Editing an antibody against an ArsR-type helix-turn-helix protein

The surface covered by this antibody Fv lies on an archaeal HTH ArsR-type domain-containing protein. It takes in an arginine-rich helix and, beside it, a pair of short strands joined by a loop. Every structure and every change in binding that follows was computed by a model, and none was measured.

The target sequence was: MEELNLLERHLKILKLLEREGSMGIMRISQITEIPPHRVRYSLRVLETEGMITATPEGAKIIGNLNEFYKNLKEKIEETSVRLEEIKKLLDSSK

The starting antibody was: VH: EVQLVQSGAEVKKPGASVKVSCKASGYTSIEFFIYWVRQAPGQGLEWIGEIPFLYGNTNFNEKFKSRATLTVDTSTSTAYLELSSLRSEDTAVYYCARDDEEYYWGQGTLVTVSS VL: DIQMTQSPSSLSASVGDRVTITCKASQNIWDDLAWFQQKPGKAPKGLIYSTSSLESGVPSRFSGSGSGTDFTLTISSLQPEDFATYYCQQEMGGKNTFGQGTKVEIK

Structure prediction before any mutation:
């Protein structure tokens, strides 16, 4: 649950930066309505993943978005399969 | 309340490694980084690196990247700094800190490197 | 990396004085600056985050201002417990850097 919430937040921030360009924490917070410290946390995680960097203009995308989104879709598919397996165990009547 | 409790002082010889622990408690959100800072005697604060408490990559000051390792054991809520190939200039108090909105600091761990 | 330069390196002041400490970043860091207080033999203590937001339990005589590259910590009326070393830290990005510190001493 927390991992999905974080993933959604990271994506919201990445999509915003992709659309609007470089931006600082407070402006991202205002647009997304995410608290500033949560925005800062997400930007720090994205930076460690090589997706963004700090610049004079704010946080800037530097990573390969297509590759990142592709890998993320694969991870989402794997999780979906795992969730279906868990649901089958829940329904098991043996 | 948030607390960070660090392991005790260490005395090491040059070339050895040290592993400092930092146990976090009292937090309600797990969305934070643990970062490590050191302070040599009479000197200012020097940032070493950071690790997200959950999953994610570490980020390092380049000065330490080849010698430092940061880990987190979420089952014990404990972060670790391991610094290898110690030298006398690594003598310092080592602090863990976390930020969520406000900053919380551990009490510090004195590491003394002497022959 | 973002370099943080504090001034002055030290100052002497009396109880009741207004004290101003400045911190300059080598590039625009927007409002991503924190201030810390450290007393001898103690861990640093957070004072201000995001340039001007006071941490819980910090007296209102402490205030922060600035943006971009130039930032200021102000103590409106210095108290005996405020004699300490103060550090700024940039909060932008994962490579945090500190100013060299400003020692506030009793005159």
């Amino acid at each position: 649950m927390e991992e999905l919430n974080l993933l959604e937040r990271h994506l919201k921030i990445l999509k915003l930066l992709e659309r609007e360009g470089s931006m600082g924490i407070m402006r991202i917070s205002q647009i997304t309505e995410i608290p500033p410290h949560r925005v800062r946390y997400s930007l720090r995680v994205l930076e460690t993943e090589g997706m963004i960097t700090a610049t004079p203009e704010g946080a800037k995308i530097i990573g390969n978005l297509n590759e990142f989104y592709k890998n993320l879709k694969e991870k989402i598919e794997e999780t979906s399969v795992r969730l279906e397996e868990i649901k089958k165990l829940l329904d098991s009547s043996k | 309340e948030v607390q960070l409790v660090q392991s005790g002082a260490e005395v090491k010889k040059p070339g050895a490694s040290v592993k400092v622990s930092c146990k976090a408690s009292g937090y309600t959100s797990i969305e934070f980084f643990i970062y490590w800072v050191r302070q040599a005697p009479g000197q200012g604060l020097e940032w070493i690196g950071e690790i997200p408490f959950l999953y994610g990559n570490t980020n390092f000051n380049e000065k330490f990247k080849s010698r430092a390792t940061l880990t987190v054991d979420t089952s014990t809520s404990t972060a670790y700094l391991e610094l290898s190939s110690l030298r006398s200039e690594d003598t310092a108090v080592y602090y863990c800190a976390r930020d969520d909105e406000e900053y919380y600091w551990g009490q510090g761990t004195l590491v003394t490197v002497s022959s | 990396d973002i370099q943080m330069t504090q001034s002055p390196s030290s100052l002497s002041a009396s109880v009741g004085d207004r004290v101003t400490i400045t911190c300059k970043a080598s590039q625009n860091i927007w409002d991503d600056l924190a201030w810390f207080q450290q007393k001898p033999g103690k861990a640093p203590k957070g004072l201000i985050y995001s340039t001007s937001s006071l941490e819980s339990g910090v007296p209102s005589r402490f205030s922060g201002s600035g943006s971009g590259t130039d930032f200021t910590l102000t103590i409106s009326s210095l108290q005996p417990e405020d004699f300490a070393t103060y550090y700024c830290q940039q909060e932008m990005g994962g490579k945090n850097t500190f100013g060299q510190g400003t020692k506030v001493e009793i005159k």

Numbering runs sequentially along each chain, and antibody residues are marked heavy-chain or light-chain. At the start, acidic antibody side chains paired with target Arg9, Arg38, Arg40 and Arg44, while the light chain reached the loop at target Pro56. Each step was compared with the parent sequence, the best design up to then, and its edits were kept only where stated.

The first step, heavy-chain Phe33 to Glu with light-chain Gln27 to Leu, reduced predicted binding. The phenylalanine had rested against target Tyr41, Arg44, Val45 and Thr48, and the glutamine against Pro56. The variant could not be placed reliably, so a poor fit of charge to that partly nonpolar patch was only an inference.

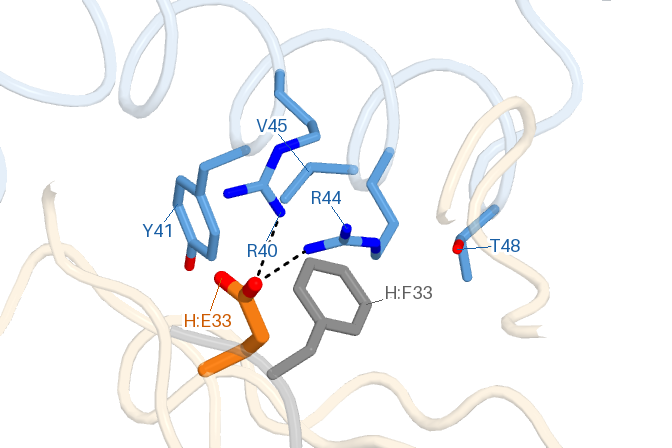
Heavy-chain Phe33 to Glu near target Tyr41, Arg44 and Val45, with the old side chain gray, the new one orange and the target blue. Only one of the repeated predictions is pictured each time, with dashes for its possible hydrogen bonds; a bond that most other predictions lack is treated as absent in the text.

Heavy-chain Tyr35 to Thr and Leu54 to Gln left predicted binding essentially unchanged. Both sites were peripheral: the tyrosine had grazed target Arg44, and the leucine Leu6 and Tyr41. Of these contacts, only a faint one with Tyr41 remained.

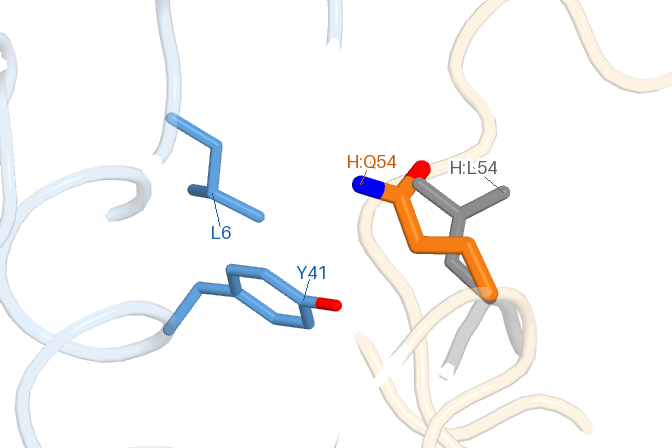
Heavy-chain Leu54 to Gln beside target Leu6 and Tyr41.

Next came heavy-chain Ile30 to Asn, Phe33 to Val and Asp100 to His, and predicted binding was weaker. The edits replaced a side chain touching target Glu2, the ring against the helix, and a salt-bridge partner of Arg38. No dependable complex emerged to show which mattered.

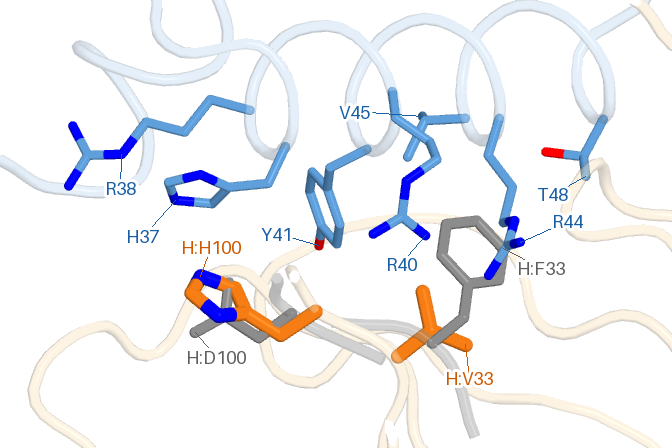
Heavy-chain Phe33 to Val and Asp100 to His, with target Arg38, Tyr41 and Arg44.

With light-chain Trp30 to Phe and Gly93 to Tyr, predicted binding was much stronger. The tryptophan had touched target Glu57, whereas the phenylalanine also met Gly24 and Gly58. Where glycine had offered almost nothing, tyrosine lay against target Ile25, Leu43, Arg44, Ile52, Ala54 and Ala59, and hydrogen-bonded to the Ala59 backbone. Filling this largely hydrophobic patch probably helped, though neither edit was tested alone. Both entered the parent sequence.

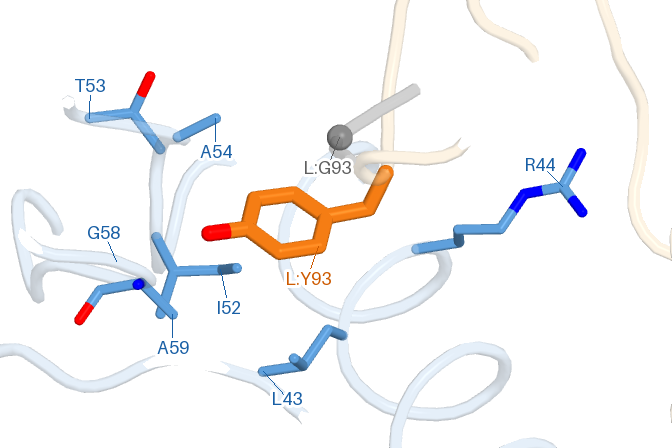
Light-chain Gly93 to Tyr among target Leu43, Ile52, Ala54 and Ala59.

Heavy-chain Phe33 to Tyr together with Asn59 to Asp weakened predicted binding. The ring kept target Tyr41 and Arg44 but lost Val45 and Thr48. The aspartate gave up the asparagine's hydrogen bond to target Glu47, perhaps because the two acids repelled each other.

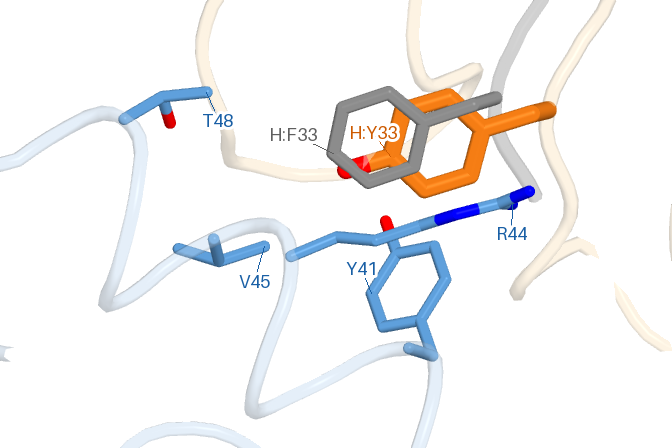
Heavy-chain Phe33 to Tyr facing target Tyr41, Arg44, Val45 and Thr48.

After heavy-chain Phe33 to Val and light-chain Phe30 to His, predicted binding was greatly reduced. One phenyl ring had covered the helix around target Tyr41, the other Gly24, Glu57 and Gly58. Smaller or more polar replacements may have loosened both contacts, but their placement was uncertain.

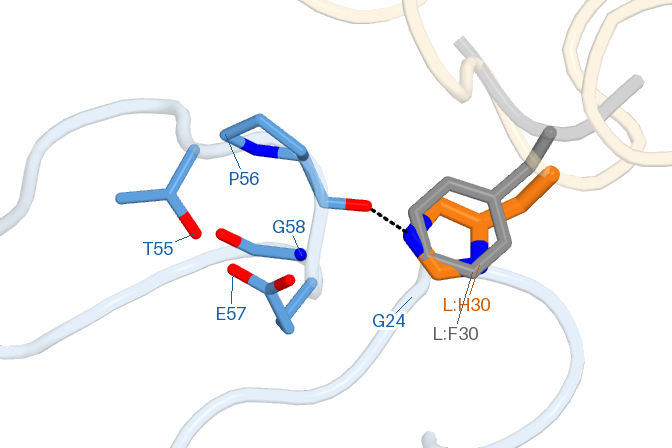
Light-chain Phe30 to His near target Gly24, Glu57 and Gly58.

Heavy-chain Glu31 to Gly and Phe33 to His made predicted binding far weaker. Glycine could not supply the glutamate's salt bridges to target Arg9 and Arg38, and histidine put a polar ring where phenylalanine had met Val45. The model gave no trustworthy structure for checking either explanation.

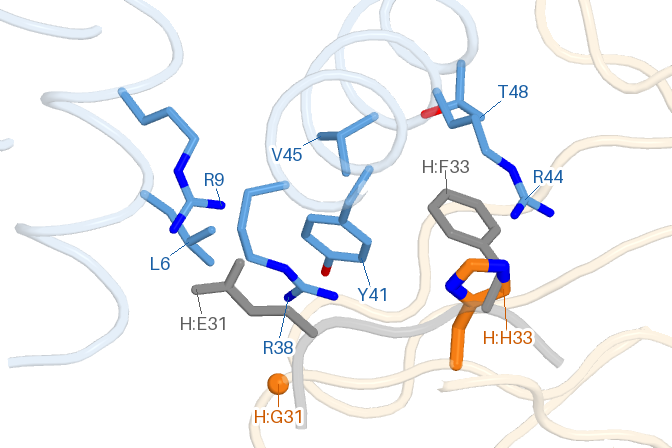
Heavy-chain Glu31 to Gly and Phe33 to His, overlaid on the earlier pose, with target Arg9, Arg38 and Tyr41.

The next step, light-chain Met92 to Trp and Gly94 to Ile, improved predicted binding. Methionine had touched target Ala54, while tryptophan spread over Gly24, Ile25, Leu43, Ala54, Gly58 and Ala59 and hydrogen-bonded to the Thr55 backbone. Isoleucine firmed up glancing contacts with target Arg44 and Glu47, adding a backbone hydrogen bond to Arg44. Light-chain Tyr93 gave up target Leu43 and Ala59 and gained Thr55, so the large indole seemed to take over the hydrophobic patch. Both edits were carried forward.

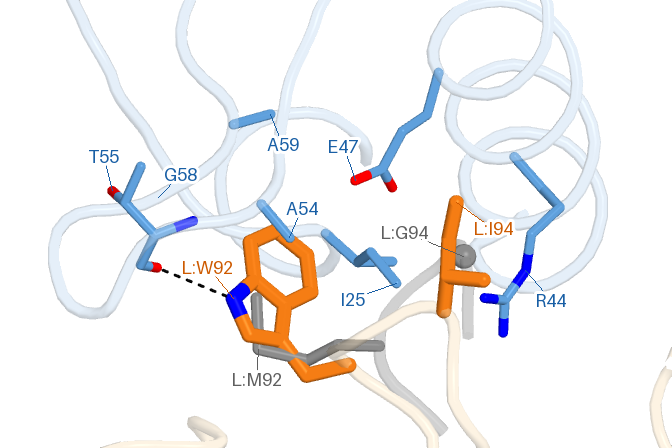
Light-chain Met92 to Trp and Gly94 to Ile, with target Ile25, Arg44, Glu47 and Ala54.

Light-chain Trp92 to Tyr and Asn96 to Ser sharply reduced predicted binding. Tyrosine hydrogen-bonded to the backbone of target Thr55, Gly58 and Ala59 but no longer reached Ile25 or Leu43, and serine lost a faint contact with Arg44. Extra hydrogen bonds apparently did not repay the lost hydrophobic burial.

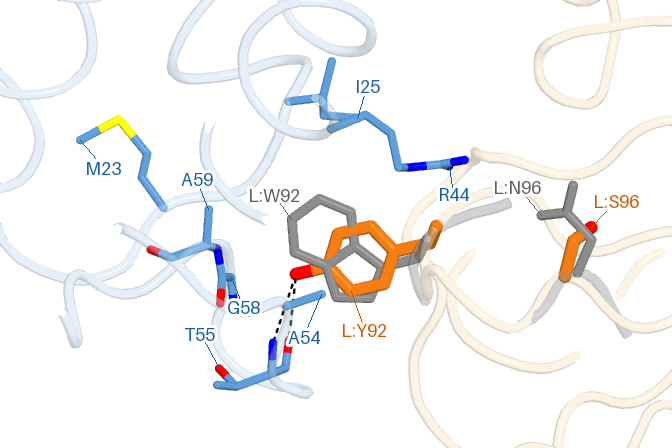
Light-chain Trp92 to Tyr and Asn96 to Ser near target Ile25, Arg44 and Thr55.

With heavy-chain Asp99 to Gly and light-chain Tyr93 to Gly, predicted binding was weaker. The aspartate's salt bridge to target Arg40 disappeared, as did the ring's contacts with Ala54 and Thr55. Light-chain Gly93 made a backbone hydrogen bond to target Arg44, and light-chain Asp32 paired with Arg40, but these seemed insufficient compensation.

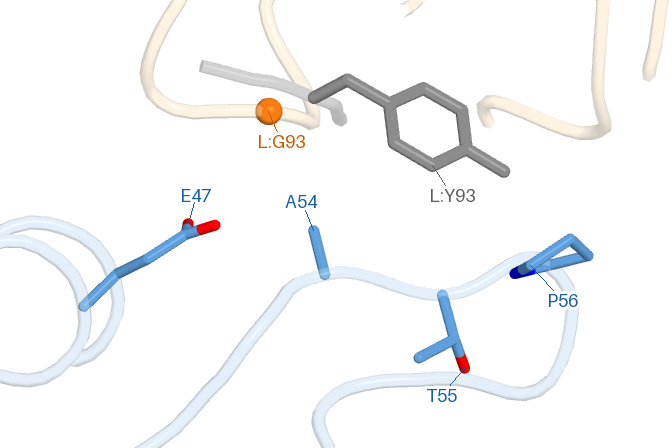
Light-chain Tyr93 to Gly beside target Ala54 and Thr55.

Heavy-chain Tyr55 to Leu, with light-chain Glu91 to Asp and Asn96 to Arg, gave stronger predicted binding. The leucine shed a marginal contact with target Glu3. The glutamate had by now only skimmed target Arg40 and Arg44, whereas the shorter aspartate made a salt bridge to the first and a backbone hydrogen bond to the second. The new arginine lay against Arg44 despite sitting near both positive charges, which neighboring acids may have offset. Elsewhere, hydrogen bonds to target Thr48 and Arg40 formed and two others were lost. No single edit could be credited, and all three joined the parent sequence.

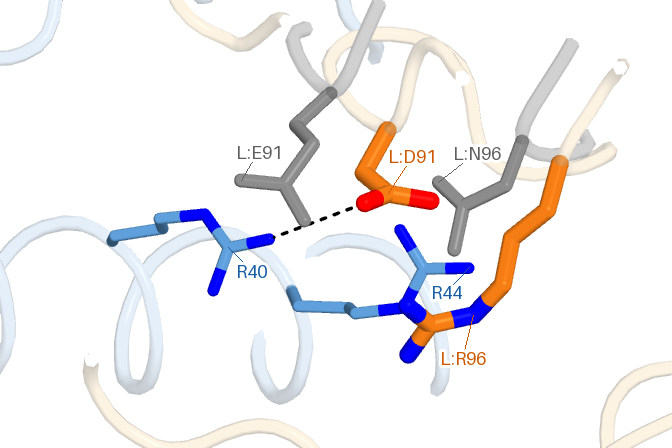
Light-chain Glu91 to Asp and Asn96 to Arg, with target Arg40 and Arg44.

Heavy-chain Phe33 to Arg and Thr58 to Ile reduced predicted binding. The arginine hydrogen-bonded to target Tyr41 and still touched Val45, but it replaced the ring's contact with Arg44 by a nearby like charge. The isoleucine lost a slight touch on Thr48. The antibody also shifted, and heavy-chain Glu31 lost its salt bridge to target Arg9.

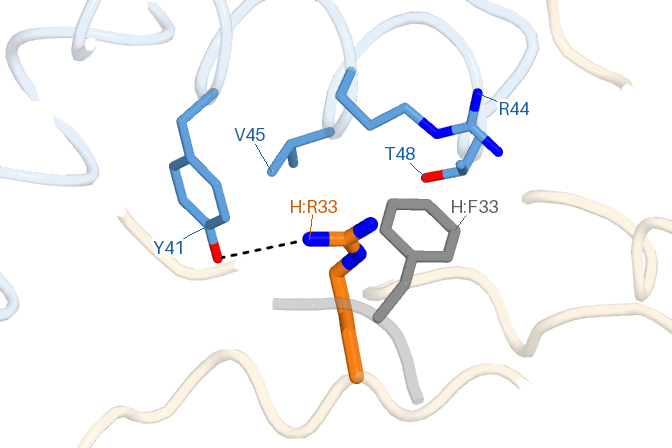
Heavy-chain Phe33 to Arg near target Tyr41 and Arg44, with the old antibody overlaid on the new pose.

After light-chain Phe30 to Asn and Tyr93 to Gly, predicted binding was much weaker. Asparagine merely brushed target Gly24 and Ile25, abandoning the loop from Pro56 to Gly58. Glycine again traded Ala54 and Thr55 for a backbone hydrogen bond to Arg44. Losing aromatic cover at both places was the likely cost.

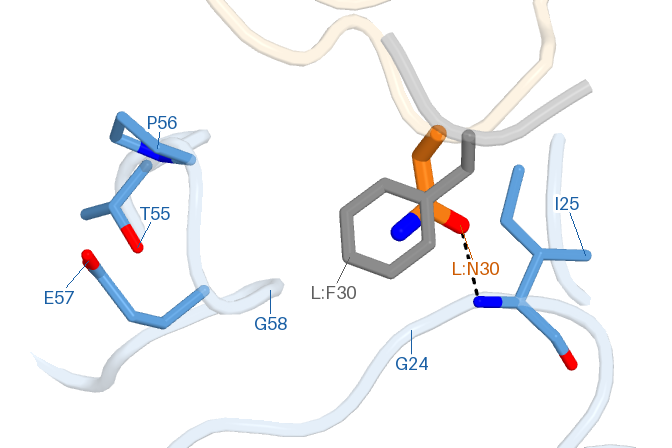
Light-chain Phe30 to Asn beside target Gly24, Pro56, Glu57 and Gly58.

Light-chain Asn28 to Lys and Trp92 to Leu greatly reduced predicted binding. Lysine lost the asparagine's hydrogen bond to the backbone of target Pro56, and leucine retained only Ile25 among the tryptophan's partners. This suggested that the patch needed breadth as well as hydrophobicity.

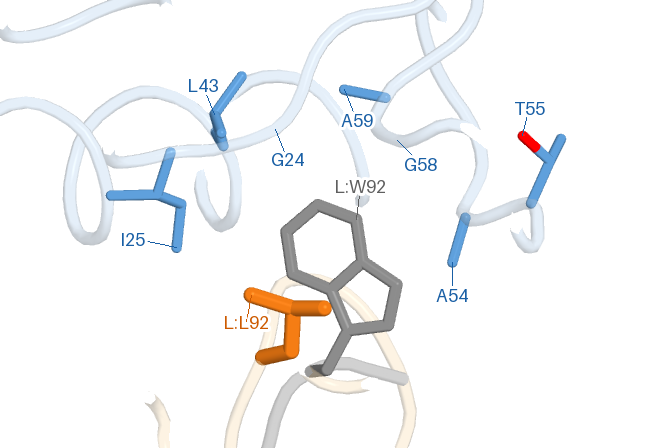
Light-chain Trp92 to Leu among target Ile25, Leu43, Ala54 and Ala59.

Heavy-chain Gly56 to Asp and light-chain Arg96 to Ile left predicted binding weaker. The aspartate lost the glycine's faint contact with target Glu49, and the isoleucine hardly reached Arg44. Although a like charge was gone, so were contacts from heavy-chain Tyr103 and light-chain Asp32 to target Arg40, hinting that the antibody's arginine had supported its neighbors.

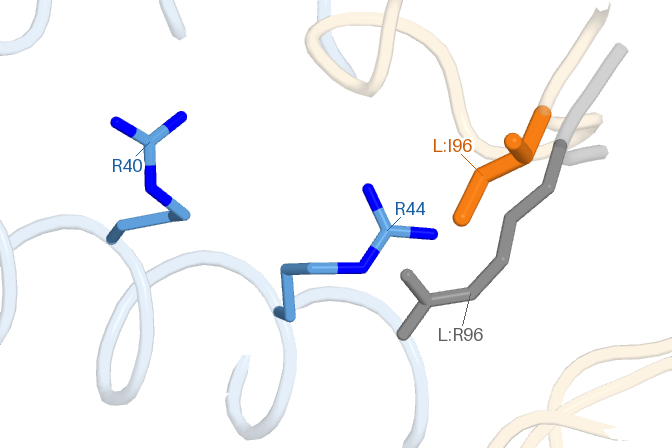
Light-chain Arg96 to Ile next to target Arg40 and Arg44.

With light-chain Phe30 to Glu and Ile94 to Arg, predicted binding was far weaker. The phenylalanine had lain against target Glu57 and the isoleucine against Arg44, so each edit risked charge repulsion at a formerly neutral contact. That remained conjecture, since the model settled on no reliable arrangement.

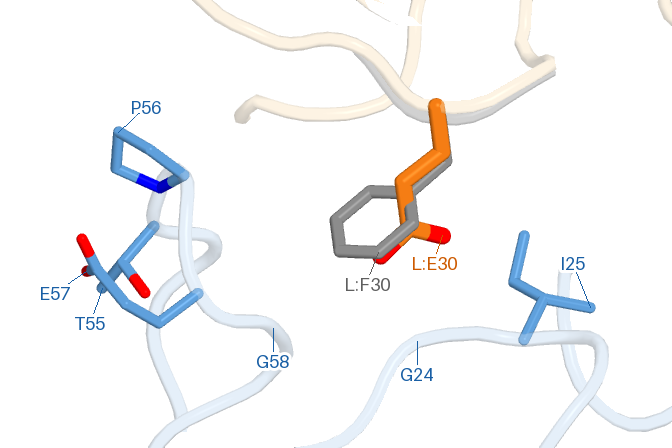
Light-chain Phe30 to Glu, overlaid on the earlier pose, near target Gly24, Pro56 and Glu57.

Heavy-chain Glu31 to Asp and light-chain Trp92 to Tyr reduced predicted binding by a wide margin. Aspartate preserved the salt bridges to target Arg9 and Arg38, though not the backbone hydrogen bond. Tyrosine again gained hydrogen bonds while losing target Ile25 and Leu43, which made it the likelier cause.

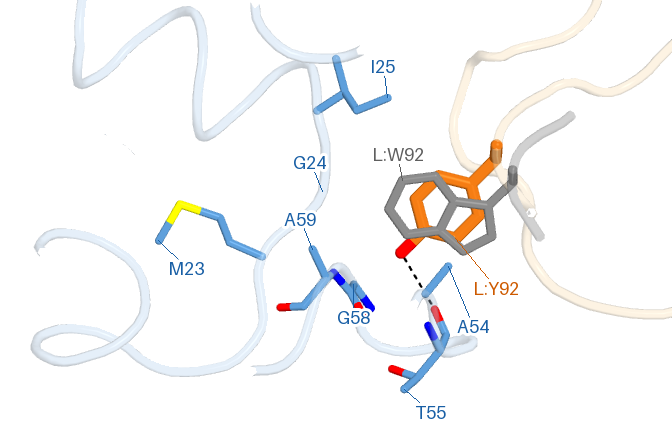
Light-chain Trp92 to Tyr with target Ile25, Thr55, Gly58 and Ala59.

The best design overall carried heavy-chain Leu55 and light-chain Phe30, Asp91, Trp92, Tyr93, Ile94 and Arg96, and its predicted binding was far stronger than at the start.

Its sequence was: VH: EVQLVQSGAEVKKPGASVKVSCKASGYTSIEFFIYWVRQAPGQGLEWIGEIPFLLGNTNFNEKFKSRATLTVDTSTSTAYLELSSLRSEDTAVYYCARDDEEYYWGQGTLVTVSS VL: DIQMTQSPSSLSASVGDRVTITCKASQNIFDDLAWFQQKPGKAPKGLIYSTSSLESGVPSRFSGSGSGTDFTLTISSLQPEDFATYYCQQDWYIKRTFGQGTKVEIK

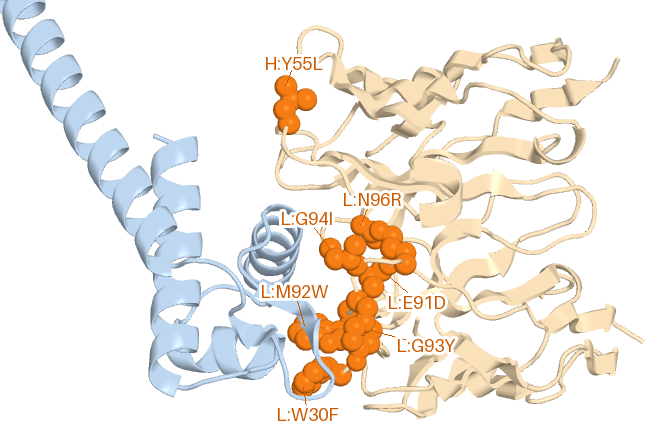
The final complex, with the target pale blue, the antibody pale orange and the changed side chains as orange spheres.

What, then, did this target want? Edits always came in groups, so the preferences at single positions were inferred. The predictions favored broad aromatic cover from the light chain: Trp92 over target Ile25 and Leu43, Tyr93 on target Ala54 and Thr55, and Phe30 along the target's Pro56 loop. On the helix they favored nonpolar contacts, with heavy-chain Phe33 against target Tyr41 and Val45 and light-chain Ile94 against target Arg44 and Glu47.

They also favored acids facing the target's arginines, at heavy-chain Glu31, Glu50, Asp99 and Asp100 and light-chain Asp32 and Asp91, with light-chain Arg96 as an exception to simple charge matching. They counted against variants that shrank the key rings, made those sites polar or charged, removed the acids, or traded hydrophobic cover for extra hydrogen bonds.